# Mutating a minibinder against a Kribbella histidine phosphatase

The target is a histidine phosphatase family protein from Kribbella.

Target sequence: MLGGSPSRFGLTRGFASGNGEADGRPQAWLAERRIPLPEYGDRLGHHDGPAGAETRMALVERLYPALDDILRRPVANQIVVSHGSASSYLIAAWIGMPMTSTDRGFFPLTSGSITTLVRNDTHFSHQVVSLNETQHLR

Starting binder sequence: MRRILIIVSAEDLGLSNEEDREELIKALLRIRLRDDEVILYIIGDKGTKAFTIDYDGDEIELTPE

Co-folded model of the target and the binder:
């Protein structure tokens, strides 16, 4: 039986961190150590500050192969649950963006939103049918 | 045809937290891709976990791959 005790899935919660030494620390501790993303320079080499934090490029480099694995599975319907930045890079991979284009290319996604991607059998286009649907959250 | 629905979560989900499981189930029930084999992927800091989704009325069973 699923859905026993009352609880909230993190779809609508605020940003959560899985960055190295940040695990288990209060939000104020995180804010004191956060490194802002710079406007210029090596934006893909940026990490948010806690020791052991993953850079944006490291995340991109693991999300692009993750999409490849998903696409190799021969099923028609798939659901992916991921946080906003990872989801943005999955969409980037889907539409064939070069990894370096994620330096500026980004899809802002609301927590709990749904994005629908379709590949048809006629032209095999990688379509973004809808992006950041939030009507179900109201 | 290939259809992928991306559901954005505020945090990495290990599915060990009861609150996170219940909310995920609510989202899956709303989506309900009837009459189709559906694979769920949860992408977190430690990689991707895959599950087969089985709908049984208003209940969902997730079977690890």
């Amino acid at each position: 039986m699923l859905g026993g005790s009352p609880s909230r899935f993190g779809l609508t919660r605020g940003f959560a961190s899985g960055n190295g030494e940040a695990d288990g620390r209060p939000q104020a501790w995180l804010a004191e150590r956060r490194i802002p993303l710079p406007e210029y320079g090596d934006r893909l080499g940026h990490h948010d500050g806690p020791a052991g934090a993953e850079t944006r490029m490291a995340l991109v480099e693991r999300l692009y192969p993750a999409l490849d694995d998903i696409l190799r599975r021969p099923v028609a319907n798939q659901i992916v649950v991921s946080h906003g930045s990872a989801s943005s890079y999955l969409i980037a991979a889907w539409i064939g963006m070069p990894m370096t284009s994620t330096d500026r290319g980004f899809f802002p996604l609301t927590s709990g939103s749904i994005t629908t991607l379709v590949r048809n059998d006629t032209h095999f286009s990688h379509q973004v049918v809808s992006l950041n649907e939030t009507q179900h959250l109201r | 045809m290939r259809r992928i629905l991306i559901i954005v979560s505020a945090e990495d989900l290990g599915l060990s937290n009861e609150e996170d499981r219940e909310e995920l189930i609510k989202a899956l029930l709303r989506i309900r891709l009837r009459d189709d084999e559906v694979i769920l992927y949860i992408i977190g800091d430690k990689g991707t976990k895959a599950f087969t989704i089985d709908y049984d009325g208003d209940e969902i069973e997730l079977t690890p791959e």

All structures and changes in binding described here are computed predictions, not laboratory measurements.

## Candidate 1

The binder is mutated from R to N at position 3 and F to Y at position 51. Against the starting design, this is computed to be highly unfavorable. Binder N3 keeps the hydrogen bonds to target A76, N77 and Q78 but no longer reaches V118, and the binder shifts. Position 51 has no stable target contact in either form, but its share of the loss cannot be separated.

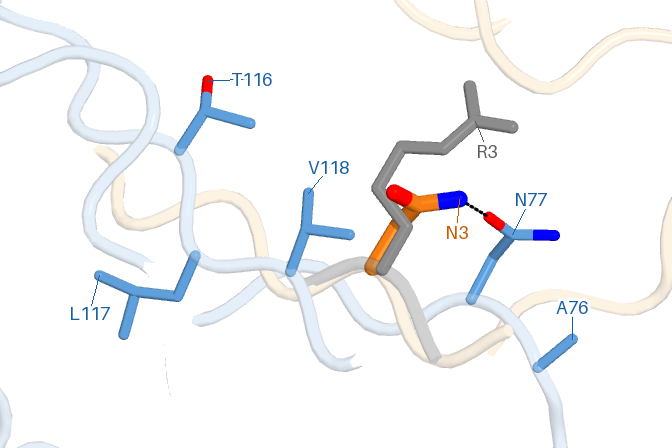
R to N at position 3 near target A76, N77 and V118, with the old side chain gray, the new one orange and target residues blue. The close-ups each come from a single predicted structure, whose polar contacts are dashed; the description keeps to bonds found in a majority of the models.

## Candidate 2

The mutations are I to V at position 6, E to M at position 37 and I to K at position 60. The modelled interface deteriorates sharply. Binder I6 originally rests against target L117, and binder E37 against target V75. A shorter valine might loosen the fit, but the variant cannot be placed reliably enough to tell.

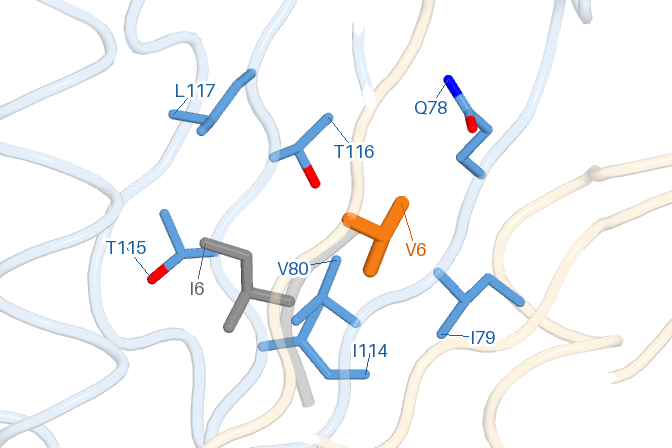
I to V at position 6, with target V80, T115 and L117.

## Candidate 3

Changing L to I at position 33 and Y to K at position 41 is predicted to destabilize the complex. Binder K41 retains backbone pairing with target I79 and V81 but loses tyrosine's contact with target V80 and its hydrogen bond to Q78. A flexible, charged chain probably substitutes poorly for the ring. Binder position 33 also loses hold of target N77 and I79.

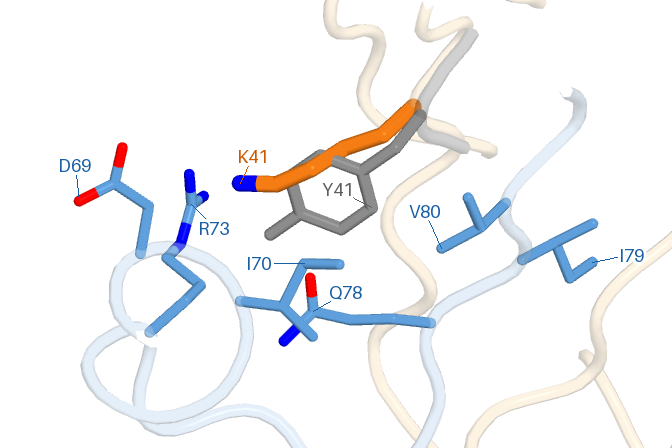
Y to K at position 41, with target I70, Q78 and V80.

## Candidate 4

This candidate combines L to N at position 5, I to H at position 6 and E to Y at position 23, and is computed to be very unfavorable. Binder L5 and I6 normally pair with target strands while covering target I114 and L117. Polar replacements may suit those hydrophobic partners badly, although no dependable arrangement emerges to confirm it.

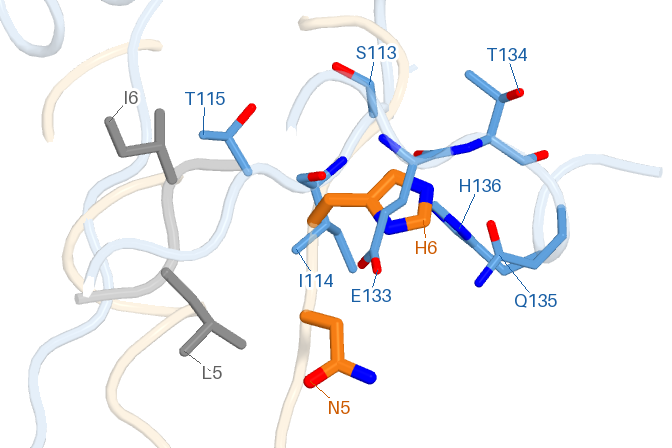
L to N at position 5 and I to H at position 6, overlaid on the earlier pose near target I114, T115 and H136.

## Candidate 5

With I to H at position 7 and V to L at position 38, the modelled interface deteriorates greatly. Binder H7 keeps its backbone hydrogen bonds but meets target G112 in place of I79 and V81. Binder position 38 also loses target I79. Poorer coverage of this hydrophobic patch is a plausible cause.

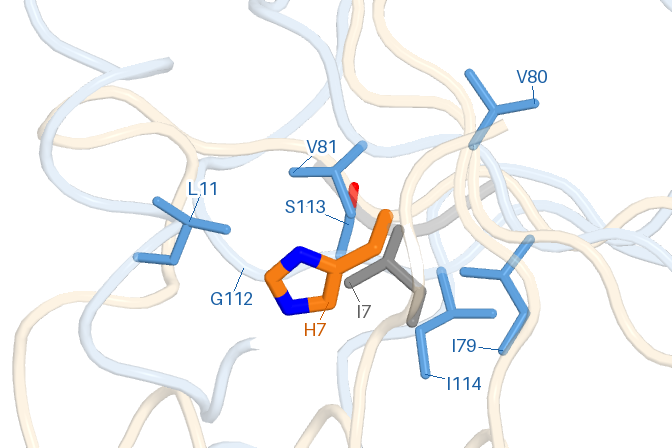
I to H at position 7, with target I79, V81 and G112.

## Candidate 6

Mutating L to Q at position 13 and L to K at position 40 is computed to be unfavorable. The binder leucines touch target V81 and I79, respectively, and both contacts vanish as the binder shifts. Binder K40 ends up near target R73, so charge repulsion may add to the cost of lost hydrophobic contact.

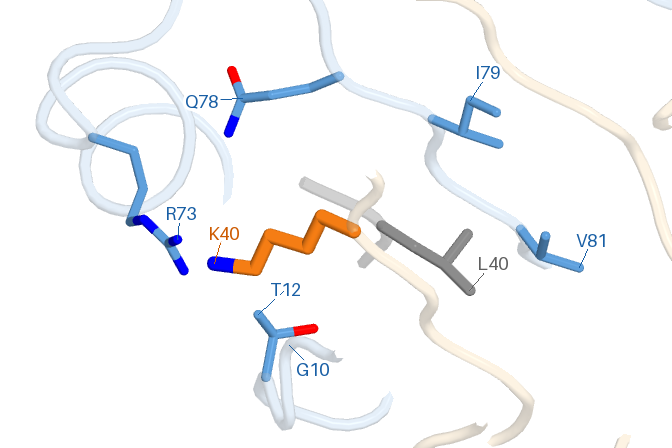
L to K at position 40, with target R73, I79 and V81.

## Candidate 7

The pair L to F at position 24 and L to P at position 40 is predicted to destabilize the complex severely. In a shifted pose, helix residue F24 of the binder reaches target G112 and L137, while binder position 40 trades target I79 for N77 and Q78. Proline lacks an amide hydrogen and constrains the backbone, so it may distort the binder's second strand.

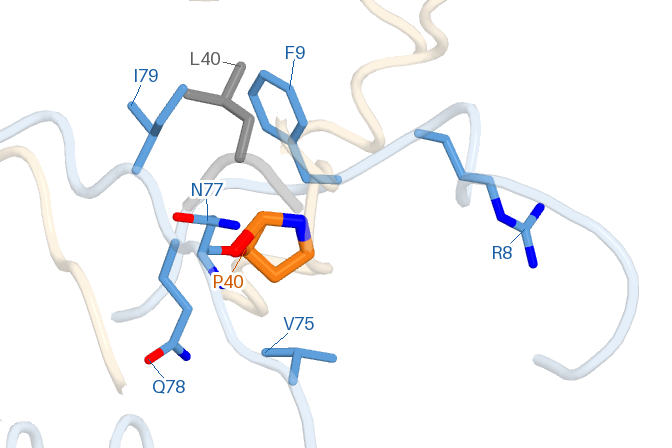
L to P at position 40, with the old binder overlaid on the new pose near target N77, Q78 and I79.

## Candidate 8

With V to R at position 8 and E to T at position 23, the modelled interface improves. Binder R8, at the end of the first strand, preserves backbone pairing with target G112 and S113, stays against L109 and S111, and exchanges T110 for G84. It forms no salt bridge, so its reach may matter more than its charge.

In the binder helix, T23 meets target I114 and H136, where glutamate had no lasting partner, and binder K26 gains a hydrogen bond to the backbone of target H136. Either mutation could be responsible. Both are carried forward as the running best.

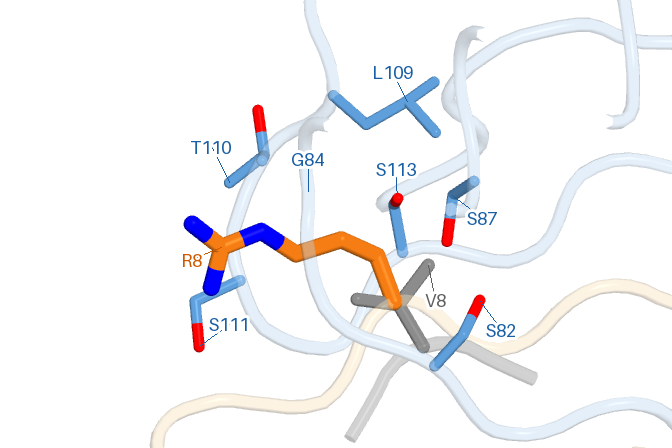
V to R at position 8, with target G84, L109 and S111.

## Candidate 9

The mutations M to Y at position 1, I to S at position 7 and D to W at position 45 are computed to be strongly unfavorable. The binder docks differently: its positions 1 and 7 disengage, and W45 takes up target V81 and S82, formerly partners of binder I7. A weakened first strand and a new aromatic surface may together encourage the rearrangement.

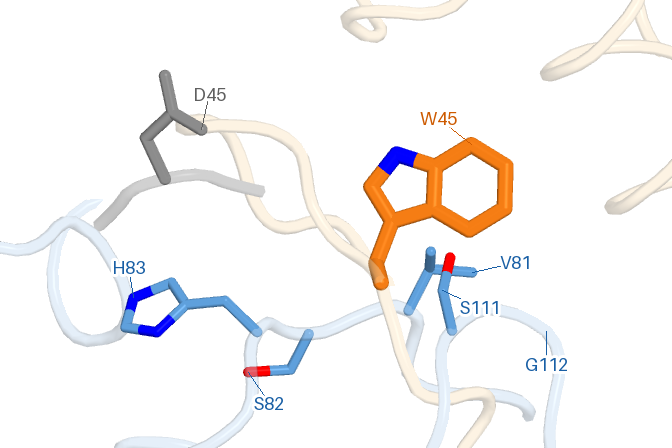
D to W at position 45, with the old binder overlaid on the new pose near target V81, S82 and H83.

## Candidate 10

Changing I to W at position 4 and R to L at position 21 is predicted to destabilize the complex. Binder W4 adds contacts with target L71, Q78 and R119, and binder L21 finds target L11 and V81. However, the pose shifts and binder R2 loses interactions with target I70, L71 and Q78. The large indole may compete with that arginine for space.

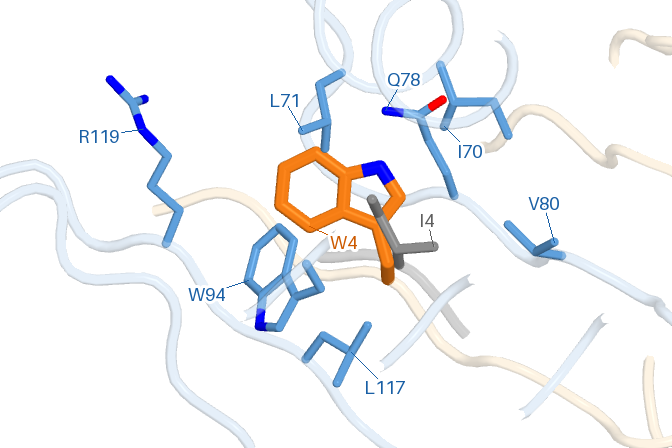
I to W at position 4, with target L71, Q78, W94 and L117.

## Candidate 11

After I to L at position 7 and T to L at position 63, the modelled interface deteriorates severely. Binder I7 had fitted against target I79 and V81, while binder T63 only grazed target P6. The variant has no trustworthy placement, leaving so large a loss unexplained.

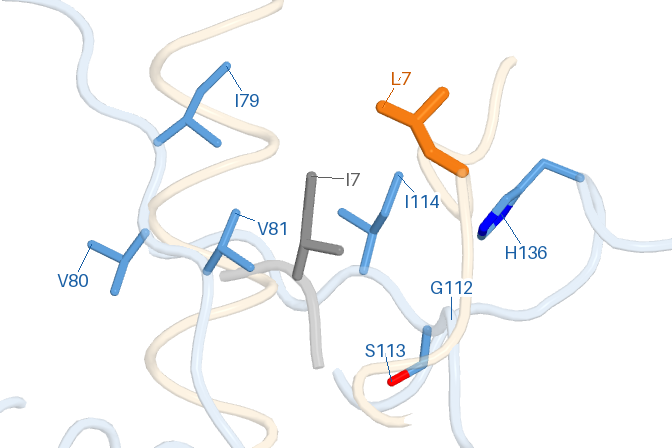
I to L at position 7, overlaid on the earlier pose near target I79, V81 and I114.

## Candidate 12

This candidate carries G to A at position 47 and E to D at position 61, and is computed to be highly unfavorable. In the running best, binder G47 skims target R62 and binder E61 touches target P6. The loop may need glycine's backbone freedom, but without a reliable structure of the new complex this is conjecture.

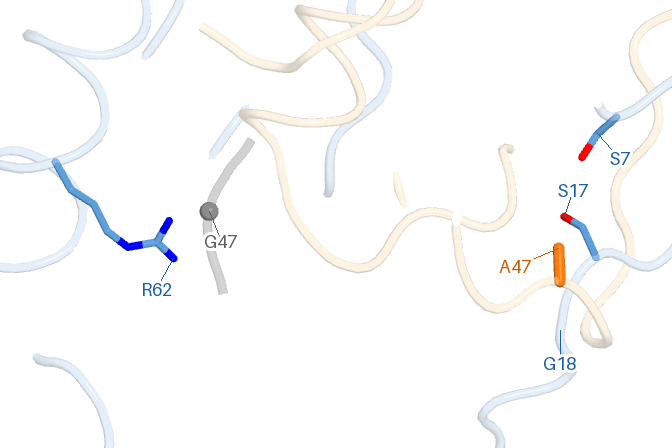
G to A at position 47, overlaid on the earlier pose near target S17, G18 and R62.

## Candidate 13

Together, I to F at position 7, I to Y at position 31 and V to Q at position 38 leave the modelled interface about as good as before. Binder F7 keeps target V81 and adds G112 and I114, while binder Y31 hydrogen-bonds to target E133. Both give up target I79, and binder Q38 only brushes target N77. Gains and losses appear to cancel, and the mutations are not kept.

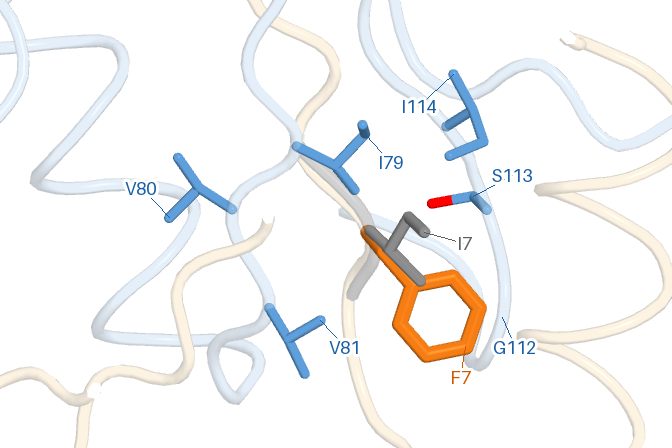
I to F at position 7, with target V81, G112 and I114.

## Candidate 14

Mutating I to P at position 4, R to K at position 21 and R to A at position 30 is predicted to destabilize the complex greatly. The binder adopts another pose, with all three positions disengaged. Proline cannot donate a backbone hydrogen bond, which may break pairing with target L117, and alanine cannot replace binder R30's salt bridge to target E133.

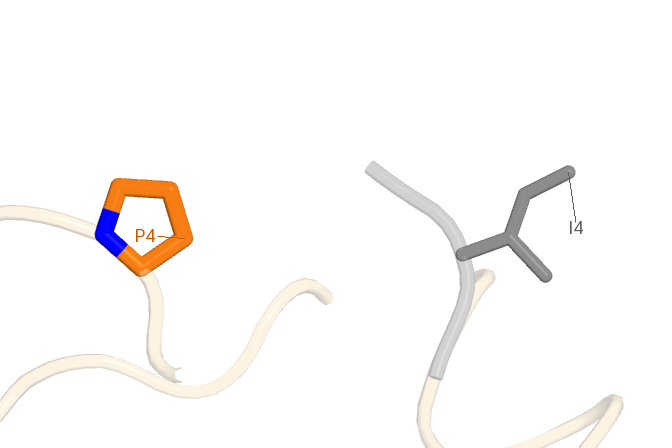
I to P at position 4, with the old binder overlaid on the new pose and no target residue near enough to draw.

## Candidate 15

The combination of R to N at position 3, S to A at position 9 and R to N at position 34 is computed to be favorable. Binder N3 keeps its backbone pairing and exchanges contact with target T116 and V118 for a hydrogen bond to N77, a suitable partner for a short amide. Binder A9 retains the backbone bond to target S82, and position 34 remains without a stable partner. Elsewhere, binder I4 gains target L71 and binder R8 gains target S87, though some helix contacts are lost.

All three mutations join the running best. Since N3 also appears in candidate 1, the accompanying sequence seems to matter, and no single mutation can take the credit.

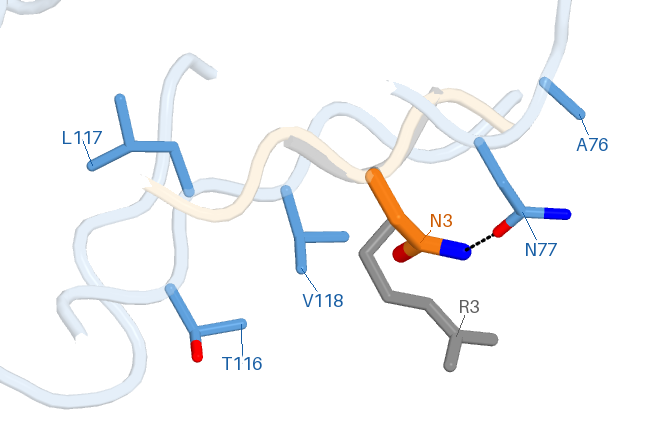
R to N at position 3, with target N77, T116 and V118.

## Candidate 16

With E to K at position 18 and L to R at position 62, the modelled interface deteriorates sharply. Binder L62, on the fourth strand, lies against target F9, and arginine abandons that ring. Losing this hydrophobic pairing may contribute. Position 18 makes no lasting contact in either form, so the effect of its charge reversal is unclear.

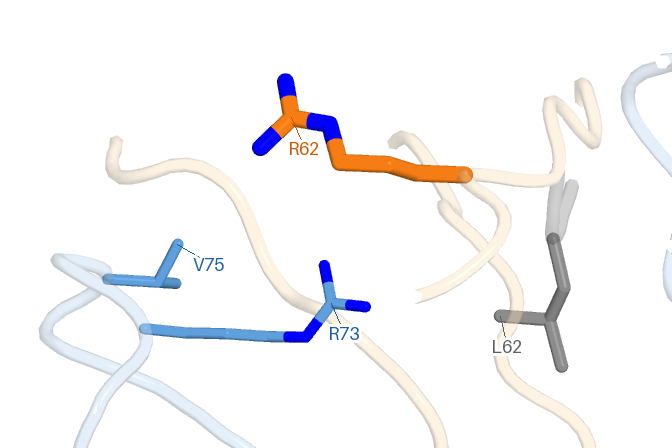
L to R at position 62, with the old binder overlaid on the new pose near target R73 and V75.

## Candidate 17

The mutations N to Q at position 3 and R to K at position 21 are predicted to destabilize the complex. Binder Q3 still bonds to target N77 and adds V118, while binder K21 reaches target F9. These local gains do not explain the result. The cost may lie elsewhere, as binder I4, R8 and L24 lose target L71, S87 and V81, respectively.

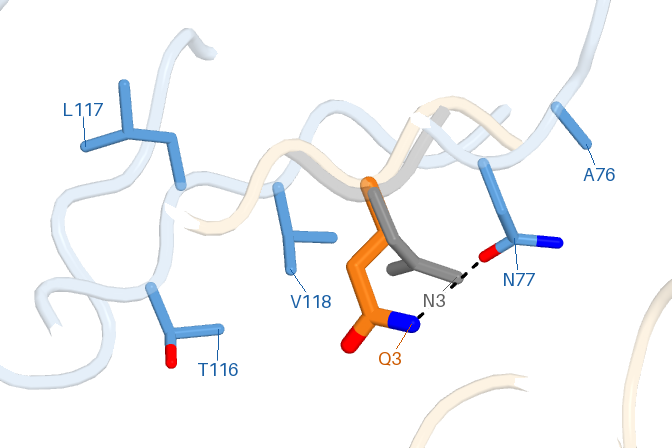
N to Q at position 3, with target A76, N77 and V118.

## Candidate 18

Changing R to F at position 2 and K to E at position 26 is computed to be very unfavorable. Binder R2 hydrogen-bonds to target Q78 and the backbones of L71, R73 and V75, where a target helix ends. Phenylalanine occupies the same region, but its ring cannot donate those bonds, a likely cost. Binder position 26 also loses target L137.

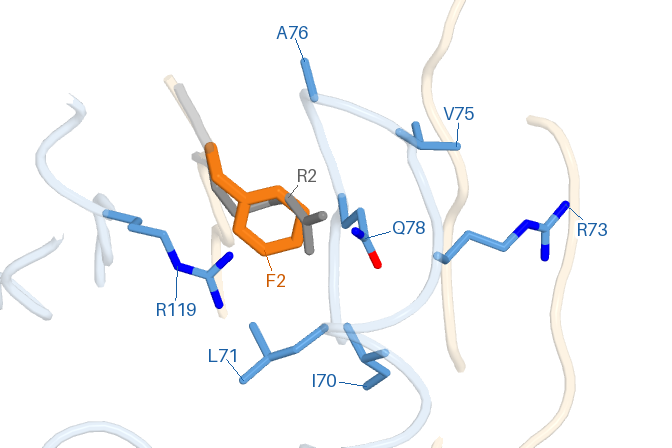
R to F at position 2, with target L71, R73, V75 and Q78.

## Candidate 19

The pair D to R at position 12 and F to L at position 51 is predicted to destabilize the complex severely. Binder D12 had only glancing contact with target Q27, and binder F51 had no stable partner. The variant cannot be positioned reliably, and the contacts offer no explanation, though the binder's own fold may be affected.

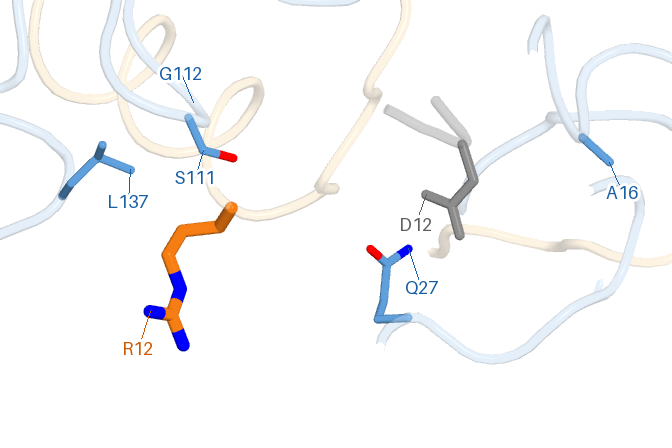
D to R at position 12, overlaid on the earlier pose near target A16, Q27 and S111.

## The final design and what the target wants

Candidate 15 is the overall best, with a predicted interface far better than the starting one. It carries R to N at position 3, V to R at position 8, S to A at position 9, E to T at position 23 and R to N at position 34.

Final binder sequence: MRNILIIRAAEDLGLSNEEDRETLIKALLRIRLNDDEVILYIIGDKGTKAFTIDYDGDEIELTPE

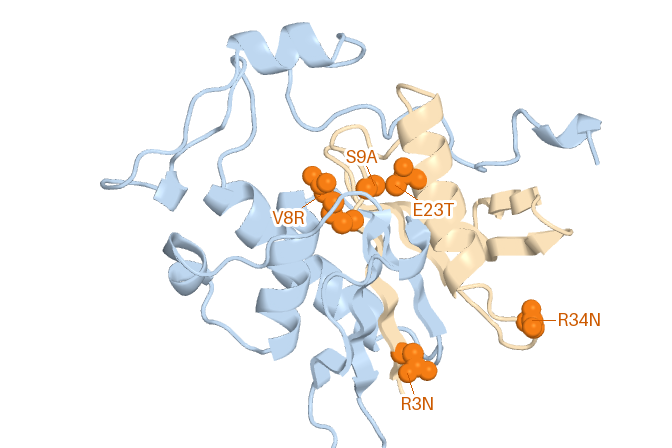
The final complex, with the target pale blue, the binder pale orange and side chains that differ from the start as orange spheres.

The predictions favor a binder that joins the target's β-sheet. Binder positions 2 to 9 pair with target A76 to S82 on one side and G112 to R119 on the other. Binder I39, Y41 and I43 add backbone bonds to target N77, I79 and V81.

On this framework, the favored binder side chains are a hydrogen-bonding arginine at position 2, aliphatic residues at 4 to 7, and tyrosine at 41. Hydrophobic binder residues at 24, 28, 31 and 40 cover target I79 and V81, while binder L13 and L62 meet target F15 and F9. The best design also has a short amide at 3, a long side chain at 8 and small, uncharged ones at 9 and 23, although none is tested alone.

The predictions argue against proline in the pairing strands, polar or charged replacements at hydrophobic contacts, and aromatic rings at positions 2 and 4. Position 7 accepts phenylalanine in one combination, whereas a candidate with leucine there fares badly, so chemical similarity is no guarantee. Because every candidate changes several residues, these preferences remain inferences.